# An antibody Fv against U5-ctenitoxin-Pk1a

The target, U5-ctenitoxin-Pk1a from Phoneutria keyserlingi: AELKSCFPVGHECDDDASNCNCCGDDVYCACGWGRWNCKCKVADQSYAYGICKDKVNCPNRHLWPAKECKMPCRRNCG

The starting antibody: VH: EVQLVQSGAEVKKPGESLKISCKGSGYSLTQIFFGWVRQMPGKGLEWMGIIRLSDSVTRYSPSFQGQVTISADKSITTAYLQWSSLKASDTAMYYCARFEITEDGTATALWGQGTLVTVSS VL: DIVMTQTPLSSPVTLGQPASISCRSSQSLVSDDGKNMLSWLQQRPGQPPRLLIYEASNRASGVPDRFSGSGAGTDFTLKISRVEAEDVGVYYCMQYFESPFTFGGGTKVEIK

Predicted structure:
């Protein structure tokens, strides 16, 4: 089955490594203790690149504005 | 003071049913989970499963799926562990654990005193 | 299931000397918010388990500062800086990254 929708920030989501159920390139399905109580959450800078890269191929990506995935600067950033 | 109290020791025969309990005695505004752990004589700790008190959603360890039933009664903050047909190999100490999840996601854990279940013919 | 491998199985220690217990998980225990979902439990003879350390390195309330936890990802260590007689028992690591949780096999600490 193909994904035809996505959930906004704050909405419950299923624990899903792809994060495609959450609308937004920087939004992931965040789970609490023991991977219970999962909700869509905006990733902070330390997570955002990985989340964005994981979601490049989401079949429903057209449902939210696309972003260029940016790696956070750490050393030798030029 | 919050305290976790388990039902008393049981001596049973193979084939009998059993339901043991674990009751929290404190007040909490936070989300609560109960877990059950088996310790066979002279052996280590084994998770059996965990239940979310608010809606009784339960997750079992694979080796216990279908072997026991975990349930809860939200109105009295009590979790249960239940066998429909005991085997001698069920002889063990059974501990419950209660987890309270605070708003920042930190979990605190309390452990019950244990319930010894002896199953012998 | 996440497999937790604990070493050594037994740790006889001279009173007042340090003890170190290792725990390795079959996959990373780092949660979405960057916490290491690993706890250490103590089980004194004839007693229920007691929480010592949560999130790999945080001491639970009432736990003496001679107990410390360290590590991240898949490799974790519990240290007791100076073992006392009351520290005799079996120590377990436990992952709570995903439920149902899993335990290490235990390490028996005893005074030699």
């Amino acid at each position: 089955a193909e994904l035809k929708s996505c959930f906004p920030v704050g909405h419950e989501c299923d624990d899903d490594a792809s994060n495609c159920n959450c609308c937004g390139d920087d939004v992931y399905c965040a789970c609490g203790w023991g991977r219970w109580n999962c909700k869509c959450k905006v990733a902070d800078q330390s997570y955002a690149y990985g989340i964005c890269k994981d979601k490049v191929n989401c079949p429903n990506r057209h449902l939210w504005p696309a972003k260029e995935c940016k790696m956070p600067c750490r050393r030798n950033c030029g | 003071e919050v305290q976790l109290v388990q039902s008393g020791a049981e001596v049973k025969k193979p084939g009998e049913s059993l339901k043991i309990s674990c009751k929290g005695s404190g007040y909490s505004l936070t989300q609560i989970f109960f877990g059950w752990v088996r310790q066979m004589p002279g052996k280590g700790l084994e998770w059996m499963g965990i239940i979310r008190l608010s809606d009784s959603v339960t997750r079992y360890s694979p080796s216990f799926q279908g072997q026991v039933t975990i349930s809860a009664d939200k109105s009295i903050t009590t979790a249960y562990l239940q066998w429909s047909s005991l085997k001698a190999s069920d002889t063990a100490m059974y501990y419950c654990a209660r987890f309270e999840i605070t708003e920042d996601g930190t979990a605190t854990a309390l452990w019950g005193q244990g319930t010894l279940v002896t199953v012998s013919s | 299931d996440i497999v937790m491998t604990q070493t050594p199985l037994s740790s006889p220690v001279t009173l007042g000397q340090p003890a170190s217990i290792s725990c390795r998980s079959s996959q990373s225990l780092v949660s979405d918010d960057g916490k290491n979902m690993l706890s250490w439990l103590q089980q004194r003879p004839g007693q229920p388990p007691r929480l010592l350390i949560y999130e790999a390195s945080n001491r639970a309330s009432g736990v003496p500062d001679r107990f410390s936890g360290s590590g991240a990802g898949t490799d974790f260590t519990l240290k007791i800086s100076r073992v006392e007689a009351e520290d005799v028992g079996v120590y377990y690591c436990m992952q709570y990254f995903e439920s149902p949780f899993t335990f290490g096999g235990g390490t028996k600490v005893e005074i030699k």

The site centered on target W33, at the end of a strand, and the adjoining loop of G34, R35 and W36. Heavy F33, I50, F99, I101 and A107 surrounded target W33 together with light Y96 and F101, while heavy F33, I50, R52, V57 and R59 lay against target W36. CDR-L3 hydrogen-bonded to the loop.

Antibody residues are marked heavy or light, and numbering is sequential along each chain. All structures and effects on binding described here were computed, and none has been tested experimentally.

## Heavy position 33 and the light-chain loops

The variant heavy F33->L / light D33->F was predicted to be neutral, so the start remained the running best. Heavy F33 had touched both target tryptophans, whereas light D33 only grazed target Y47. Neither replacement could be placed reliably, leaving the tie unexplained.

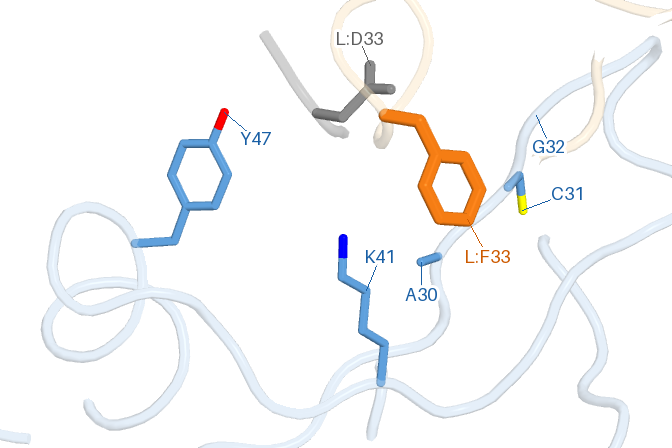
Light D33->F is shown with target A30, C31, G32, K41 and Y47, the old side chain in gray, the new in orange and the target in blue. Dashes in these pictures mark polar contacts in a single prediction; the text counts only contacts that most of the models share.

Heavy F33->L / light Y96->N probably came out behind in the prediction. Light Y96 had rested against target W33 and shared a backbone hydrogen bond with target G34. Removing two rings around one tryptophan may have been costly, though the new arrangement was uncertain.

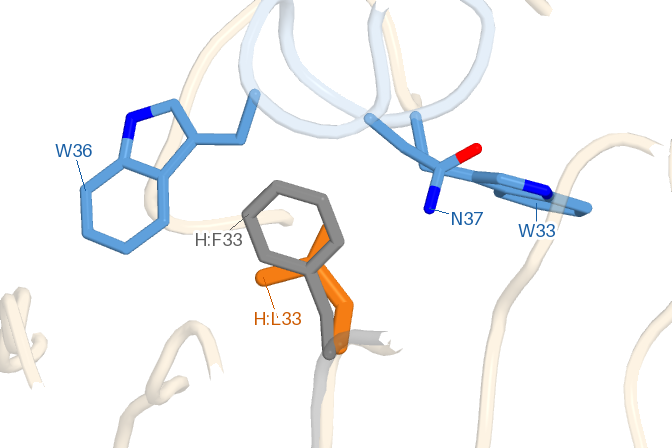
Heavy F33->L is shown with target W33, W36 and N37.

With heavy F33->L / light S31->D / light D33->F / light E98->P, predicted affinity stayed about level. Heavy L33 still met both target tryptophans, and light P98 still met target R35. Light D31 reached target G32, and light F33 covered target A30 through G32 and K41. Losses elsewhere, including the hydrogen bond from heavy R52 to target N37, may have offset these gains. Nothing was carried forward.

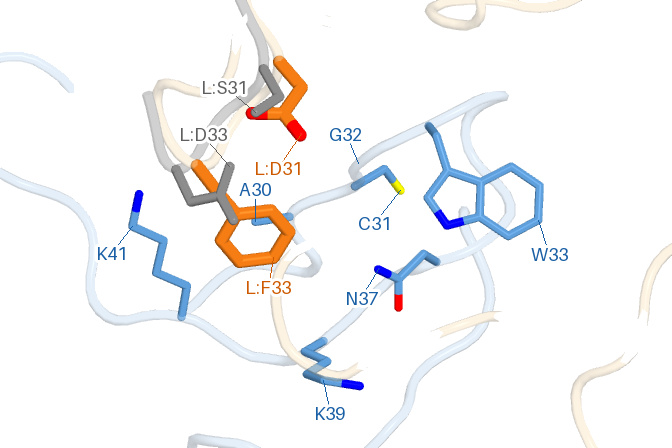
Light D33->F / light S31->D appears with target A30 through W33, N37, K39 and K41.

Heavy F33->M / heavy R52->W / light D32->I / light G34->W was less likely to bind, by the model. It replaced an arginine that hydrogen-bonded to target N37 and an aspartate beside target Y28, and added bulk at a glycine. Without a dependable structure, no single change could be blamed.

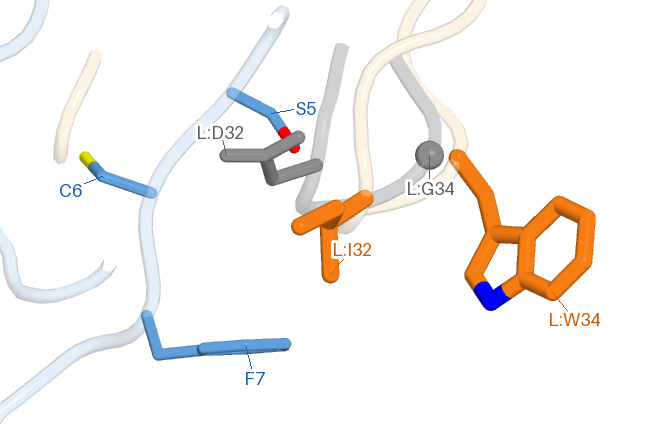
Light D32->I / light G34->W appears with target S5, C6 and F7.

Light D32->W / light F97->L decreased predicted affinity. Light F97 had only brushed the target, but light D32 had touched target Y28 and hydrogen-bonded through its backbone to target Y47. Tryptophan may have been too large there, although its placement was unresolved.

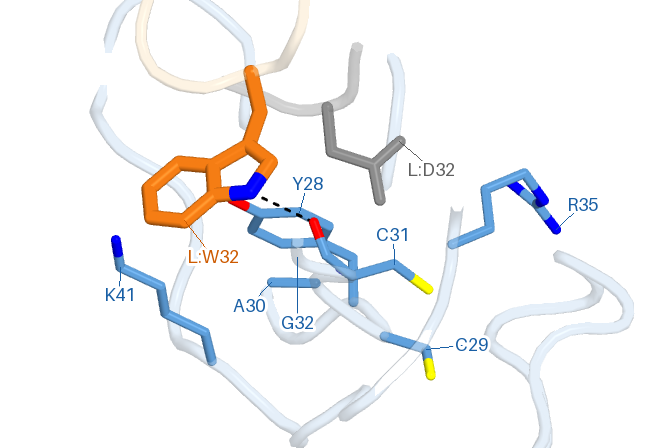
Light D32->W is drawn with target Y28 through G32, R35 and K41.

## Around the target's tryptophan loop

Heavy F33->V / heavy F99->Y / light E98->A / light S99->T was expected to be a weaker binder. Valine offered less surface to the target tryptophans, and threonine might have crowded the hydrogen bonds from light S99 to target G34 and W36. The modeled complex was too uncertain to check either idea.

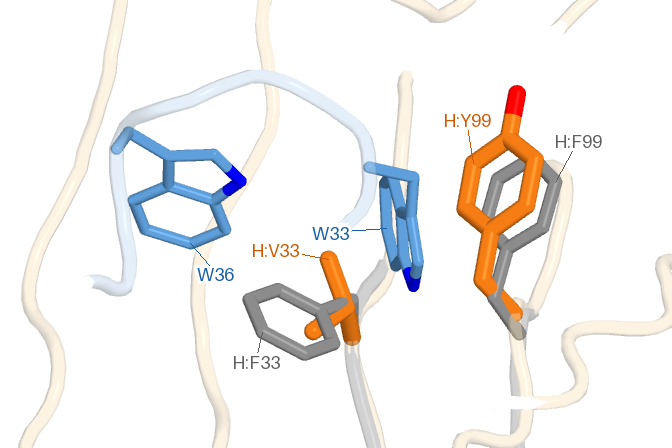
Heavy F33->V / heavy F99->Y is drawn with target W33 and W36.

The pair heavy F33->Y / light F101->L was predicted to be deleterious. Both original rings had lined the pocket for target W33. An added hydroxyl on one side and a smaller residue on the other plausibly spoiled the fit, but no reliable arrangement emerged.

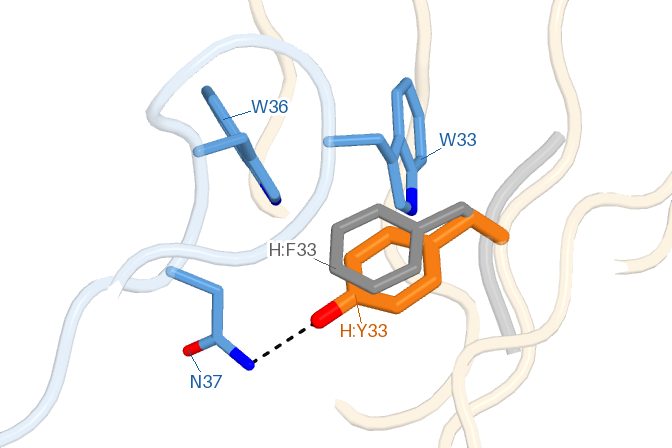
Heavy F33->Y appears with target W33, W36 and N37.

Heavy Q31->S / heavy R59->V came out behind in the prediction. Heavy Q31 had hydrogen-bonded to target N37, and heavy R59 to the backbone of target R35 while lying along target W36. The new contacts were unclear, but shorter side chains would presumably struggle to reach these partners.

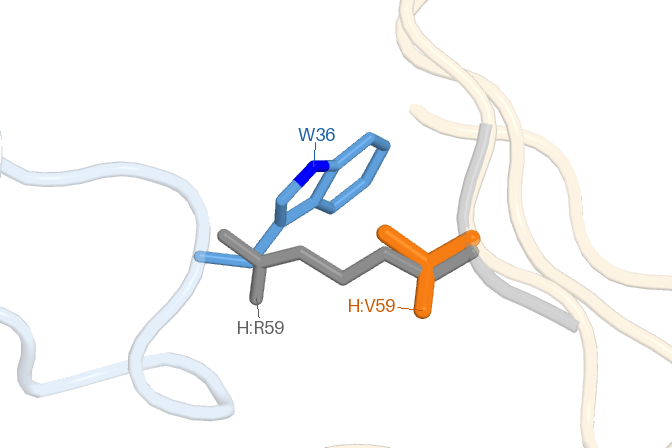
Heavy R59->V is shown with target W36.

For heavy F33->G / heavy R52->M / heavy I101->V / light G34->M, predicted affinity decreased. All three heavy positions had touched a target tryptophan. Glycine and valine may have left gaps around target W33, an inference with no trustworthy structure behind it.

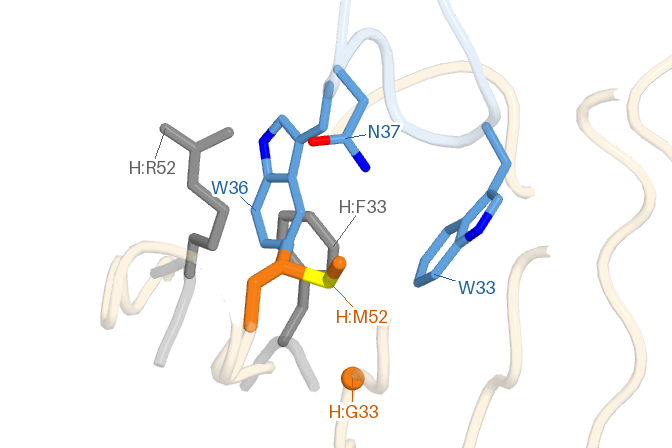
Heavy R52->M / heavy F33->G is shown with target W33, W36 and N37.

Heavy Q31->L / heavy F33->V / light D33->F / light E98->A was probably less likely to bind, by the model. Its placement was uncertain, but leucine lacked the amide for bonding to target N37, and valine and alanine offered less surface to the target's tryptophans and R35. The start was still the running best.

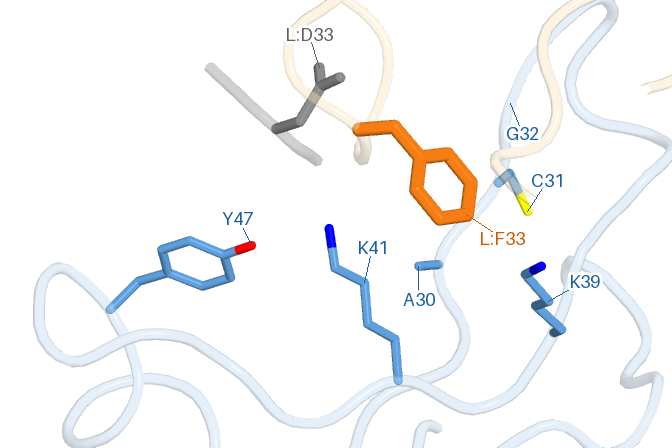
Light D33->F appears with target A30 through G32, K39, K41 and Y47.

## CDR-H2, CDR-H3 and their neighbors

Heavy V57->K / heavy F99->Y / light D33->F / light M37->Q increased predicted affinity and became the running best. Heavy K57 kept the contact with target W36 and added a salt bridge to target D14, as suits a hydrocarbon stem with a charged tip. Heavy Y99 stayed against target W33, while light Q37 made only glancing contact.

Light F33 lay over target A30, C31 and G32, where small residues leave room for a flat ring, and neighboring light D32 gained a backbone hydrogen bond with target C31. The lysine and phenylalanine seemed the likeliest contributors, though neither was tested alone.

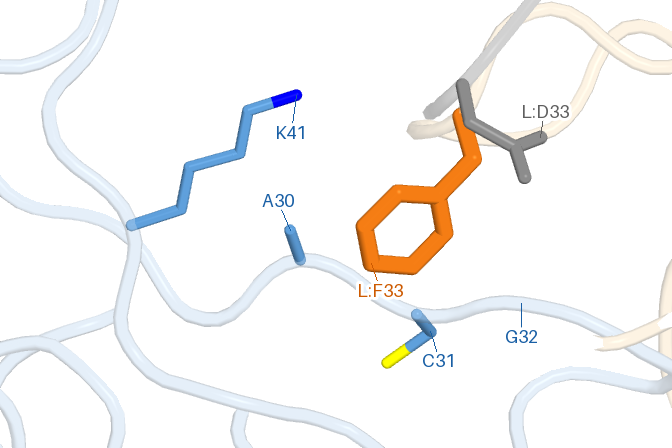
Light D33->F is drawn with target A30, C31, G32 and K41.

Heavy R52->Y / heavy G105->D came out level in the prediction and was not kept. Tyrosine preserved the contact with target W36. Where glycine had scarcely reached the target, aspartate hydrogen-bonded to target N37 and the backbone of target W33. Meanwhile heavy Q31, I50 and R59 lost contacts, perhaps canceling any benefit.

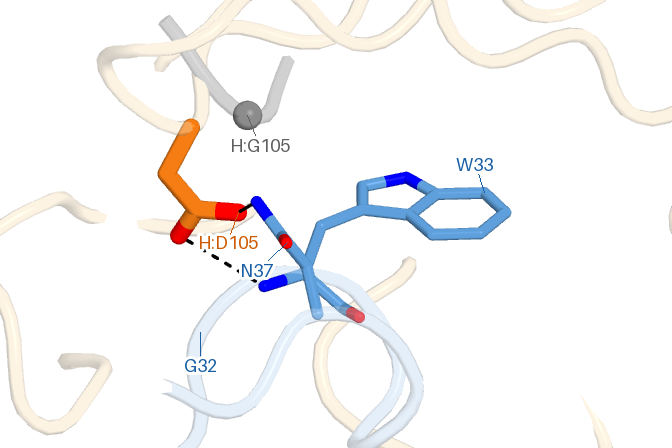
Heavy G105->D is shown with target G32, W33 and N37.

Heavy I50->Y / heavy R59->I was expected to be a far weaker binder than the running best. Heavy I50 had touched both target tryptophans, and heavy R59 had bonded to the backbone of target G34 and R35. No convincing complex resulted. Tyrosine may have crowded the pocket, and an isoleucine side chain cannot donate hydrogen bonds.

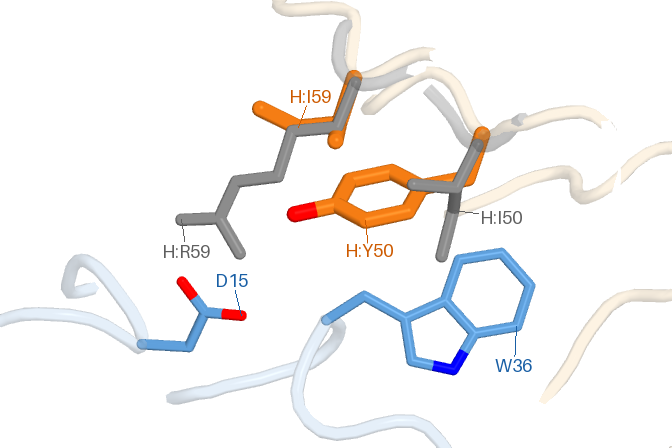
Heavy R59->I / heavy I50->Y appears with target D15 and W36.

## CDR-L3, CDR-L1 and the adjoining heavy loops

Heavy L29->P / light Y96->N was predicted to be beneficial, and both changes entered the running best. Heavy position 29 made no lasting target contact before or after. Light N96 kept tyrosine's contact with target W33 and its backbone bond to target G34, while light Q37 settled against target W33 and light F33 reached target K39. The smaller residue may have let CDR-L1 approach more closely. Its probable setback alongside heavy F33->L suggested that context mattered, or that the proline contributed.

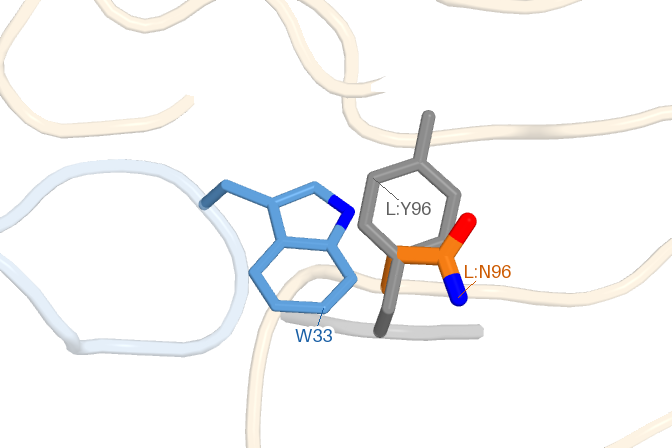
Light Y96->N is drawn with target W33.

With heavy Q31->L / heavy F33->W / heavy I101->W / light F33->D, predicted affinity decreased sharply. Two bulkier residues may have overfilled the pocket for target W33, and the light-chain ring covering target A30 through G32 was gone. The structure was too doubtful to separate these effects.

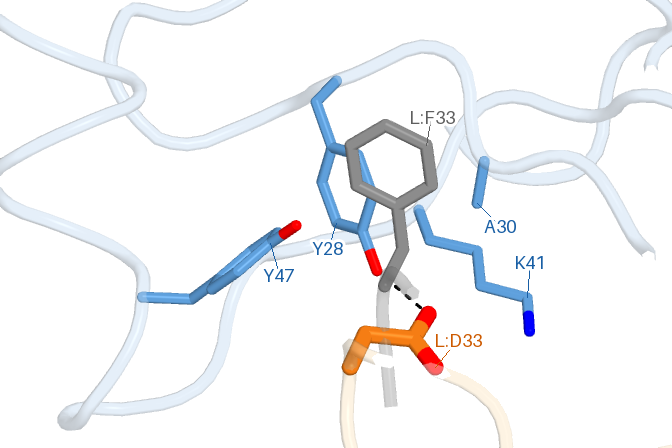
Light F33->D appears with target Y28, A30, K41 and Y47.

The double reversion heavy Y99->F / light N96->Y came out behind in the prediction. Both residues still touched target W33, but target G34 lost its hydrogen bonds with light position 96 and heavy R59. New salt bridges from heavy R52 to target E12 and D14 apparently did not compensate.

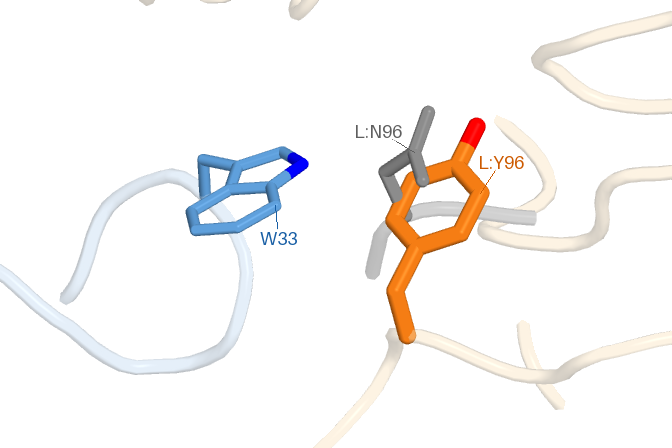
Light N96->Y is shown with target W33.

Light S31->D / light E98->V was slightly more likely to bind, by the model, and became the running best. The two positions touched target G32 and R35 respectively, just as before, so the contacts did not explain the small gain.

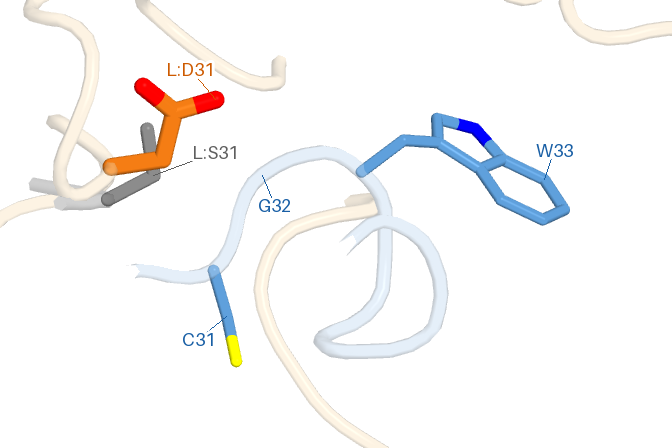
Light S31->D is drawn with target C31, G32 and W33.

Light F33->D / light Q37->M / light N96->Y / light V98->E was predicted to be strongly deleterious. Light D33 lost the ring's hold on the target strand, and light M37 only skimmed target W33, while light Y96 and E98 kept their predecessors' contacts. This pointed toward CDR-L1, although the four reversions were not separated.

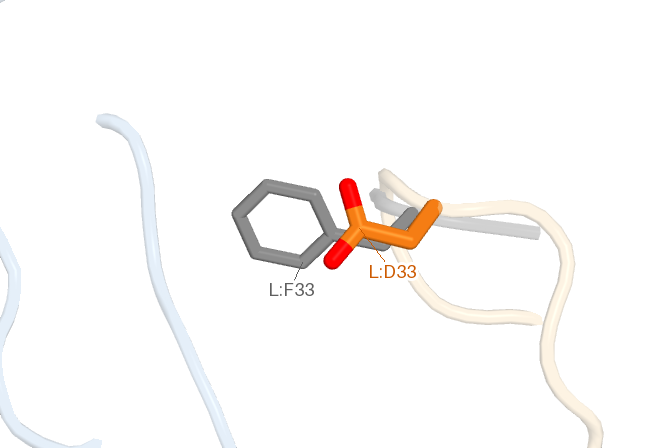
Light F33->D is shown with no target residue near enough to draw.

## The whole interface

The best design overall came out far ahead of the start in the prediction, with a moderately confident modeled interface. It carried heavy L29->P / V57->K / F99->Y and light S31->D / D33->F / M37->Q / Y96->N / E98->V.

Its sequence: VH: EVQLVQSGAEVKKPGESLKISCKGSGYSPTQIFFGWVRQMPGKGLEWMGIIRLSDSKTRYSPSFQGQVTISADKSITTAYLQWSSLKASDTAMYYCARYEITEDGTATALWGQGTLVTVSS VL: DIVMTQTPLSSPVTLGQPASISCRSSQSLVDDFGKNQLSWLQQRPGQPPRLLIYEASNRASGVPDRFSGSGAGTDFTLKISRVEAEDVGVYYCMQNFVSPFTFGGGTKVEIK

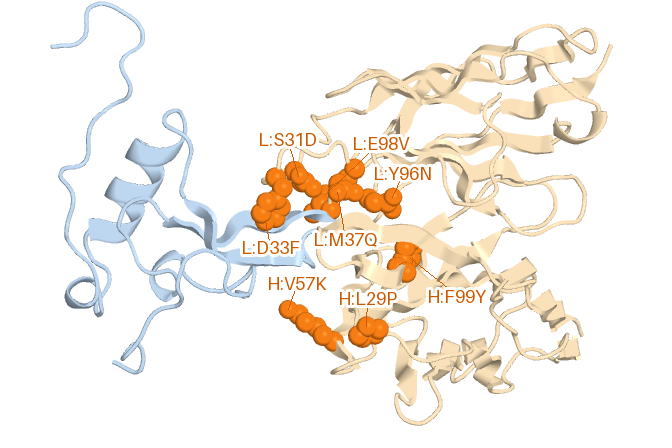
The final complex shows the target in pale blue, the antibody in pale orange and the side chains that differ from the start as orange spheres.

The predictions favored a close-fitting, largely hydrophobic pocket for target W33: aromatic rings at heavy 33, heavy 99 and light 101, aliphatic residues at heavy 50, 101 and 107, and amides at light 37 and 96. Beside target W36 they favored long, positive side chains, with heavy K57 and R59 reaching target D14 and D15. Along target A30 through G32 they favored a ring at light 33 beside light D32, while backbone hydrogen bonds from light 32 and 96 held target C31 and G34.

The predictions argued against returning light 33 to aspartate, placing hydrophobic residues at heavy 59 or light 32, and greatly shrinking or enlarging the pocket's heavy-chain lining. Because every variant combined changes, these preferences were better supported in combination than one by one.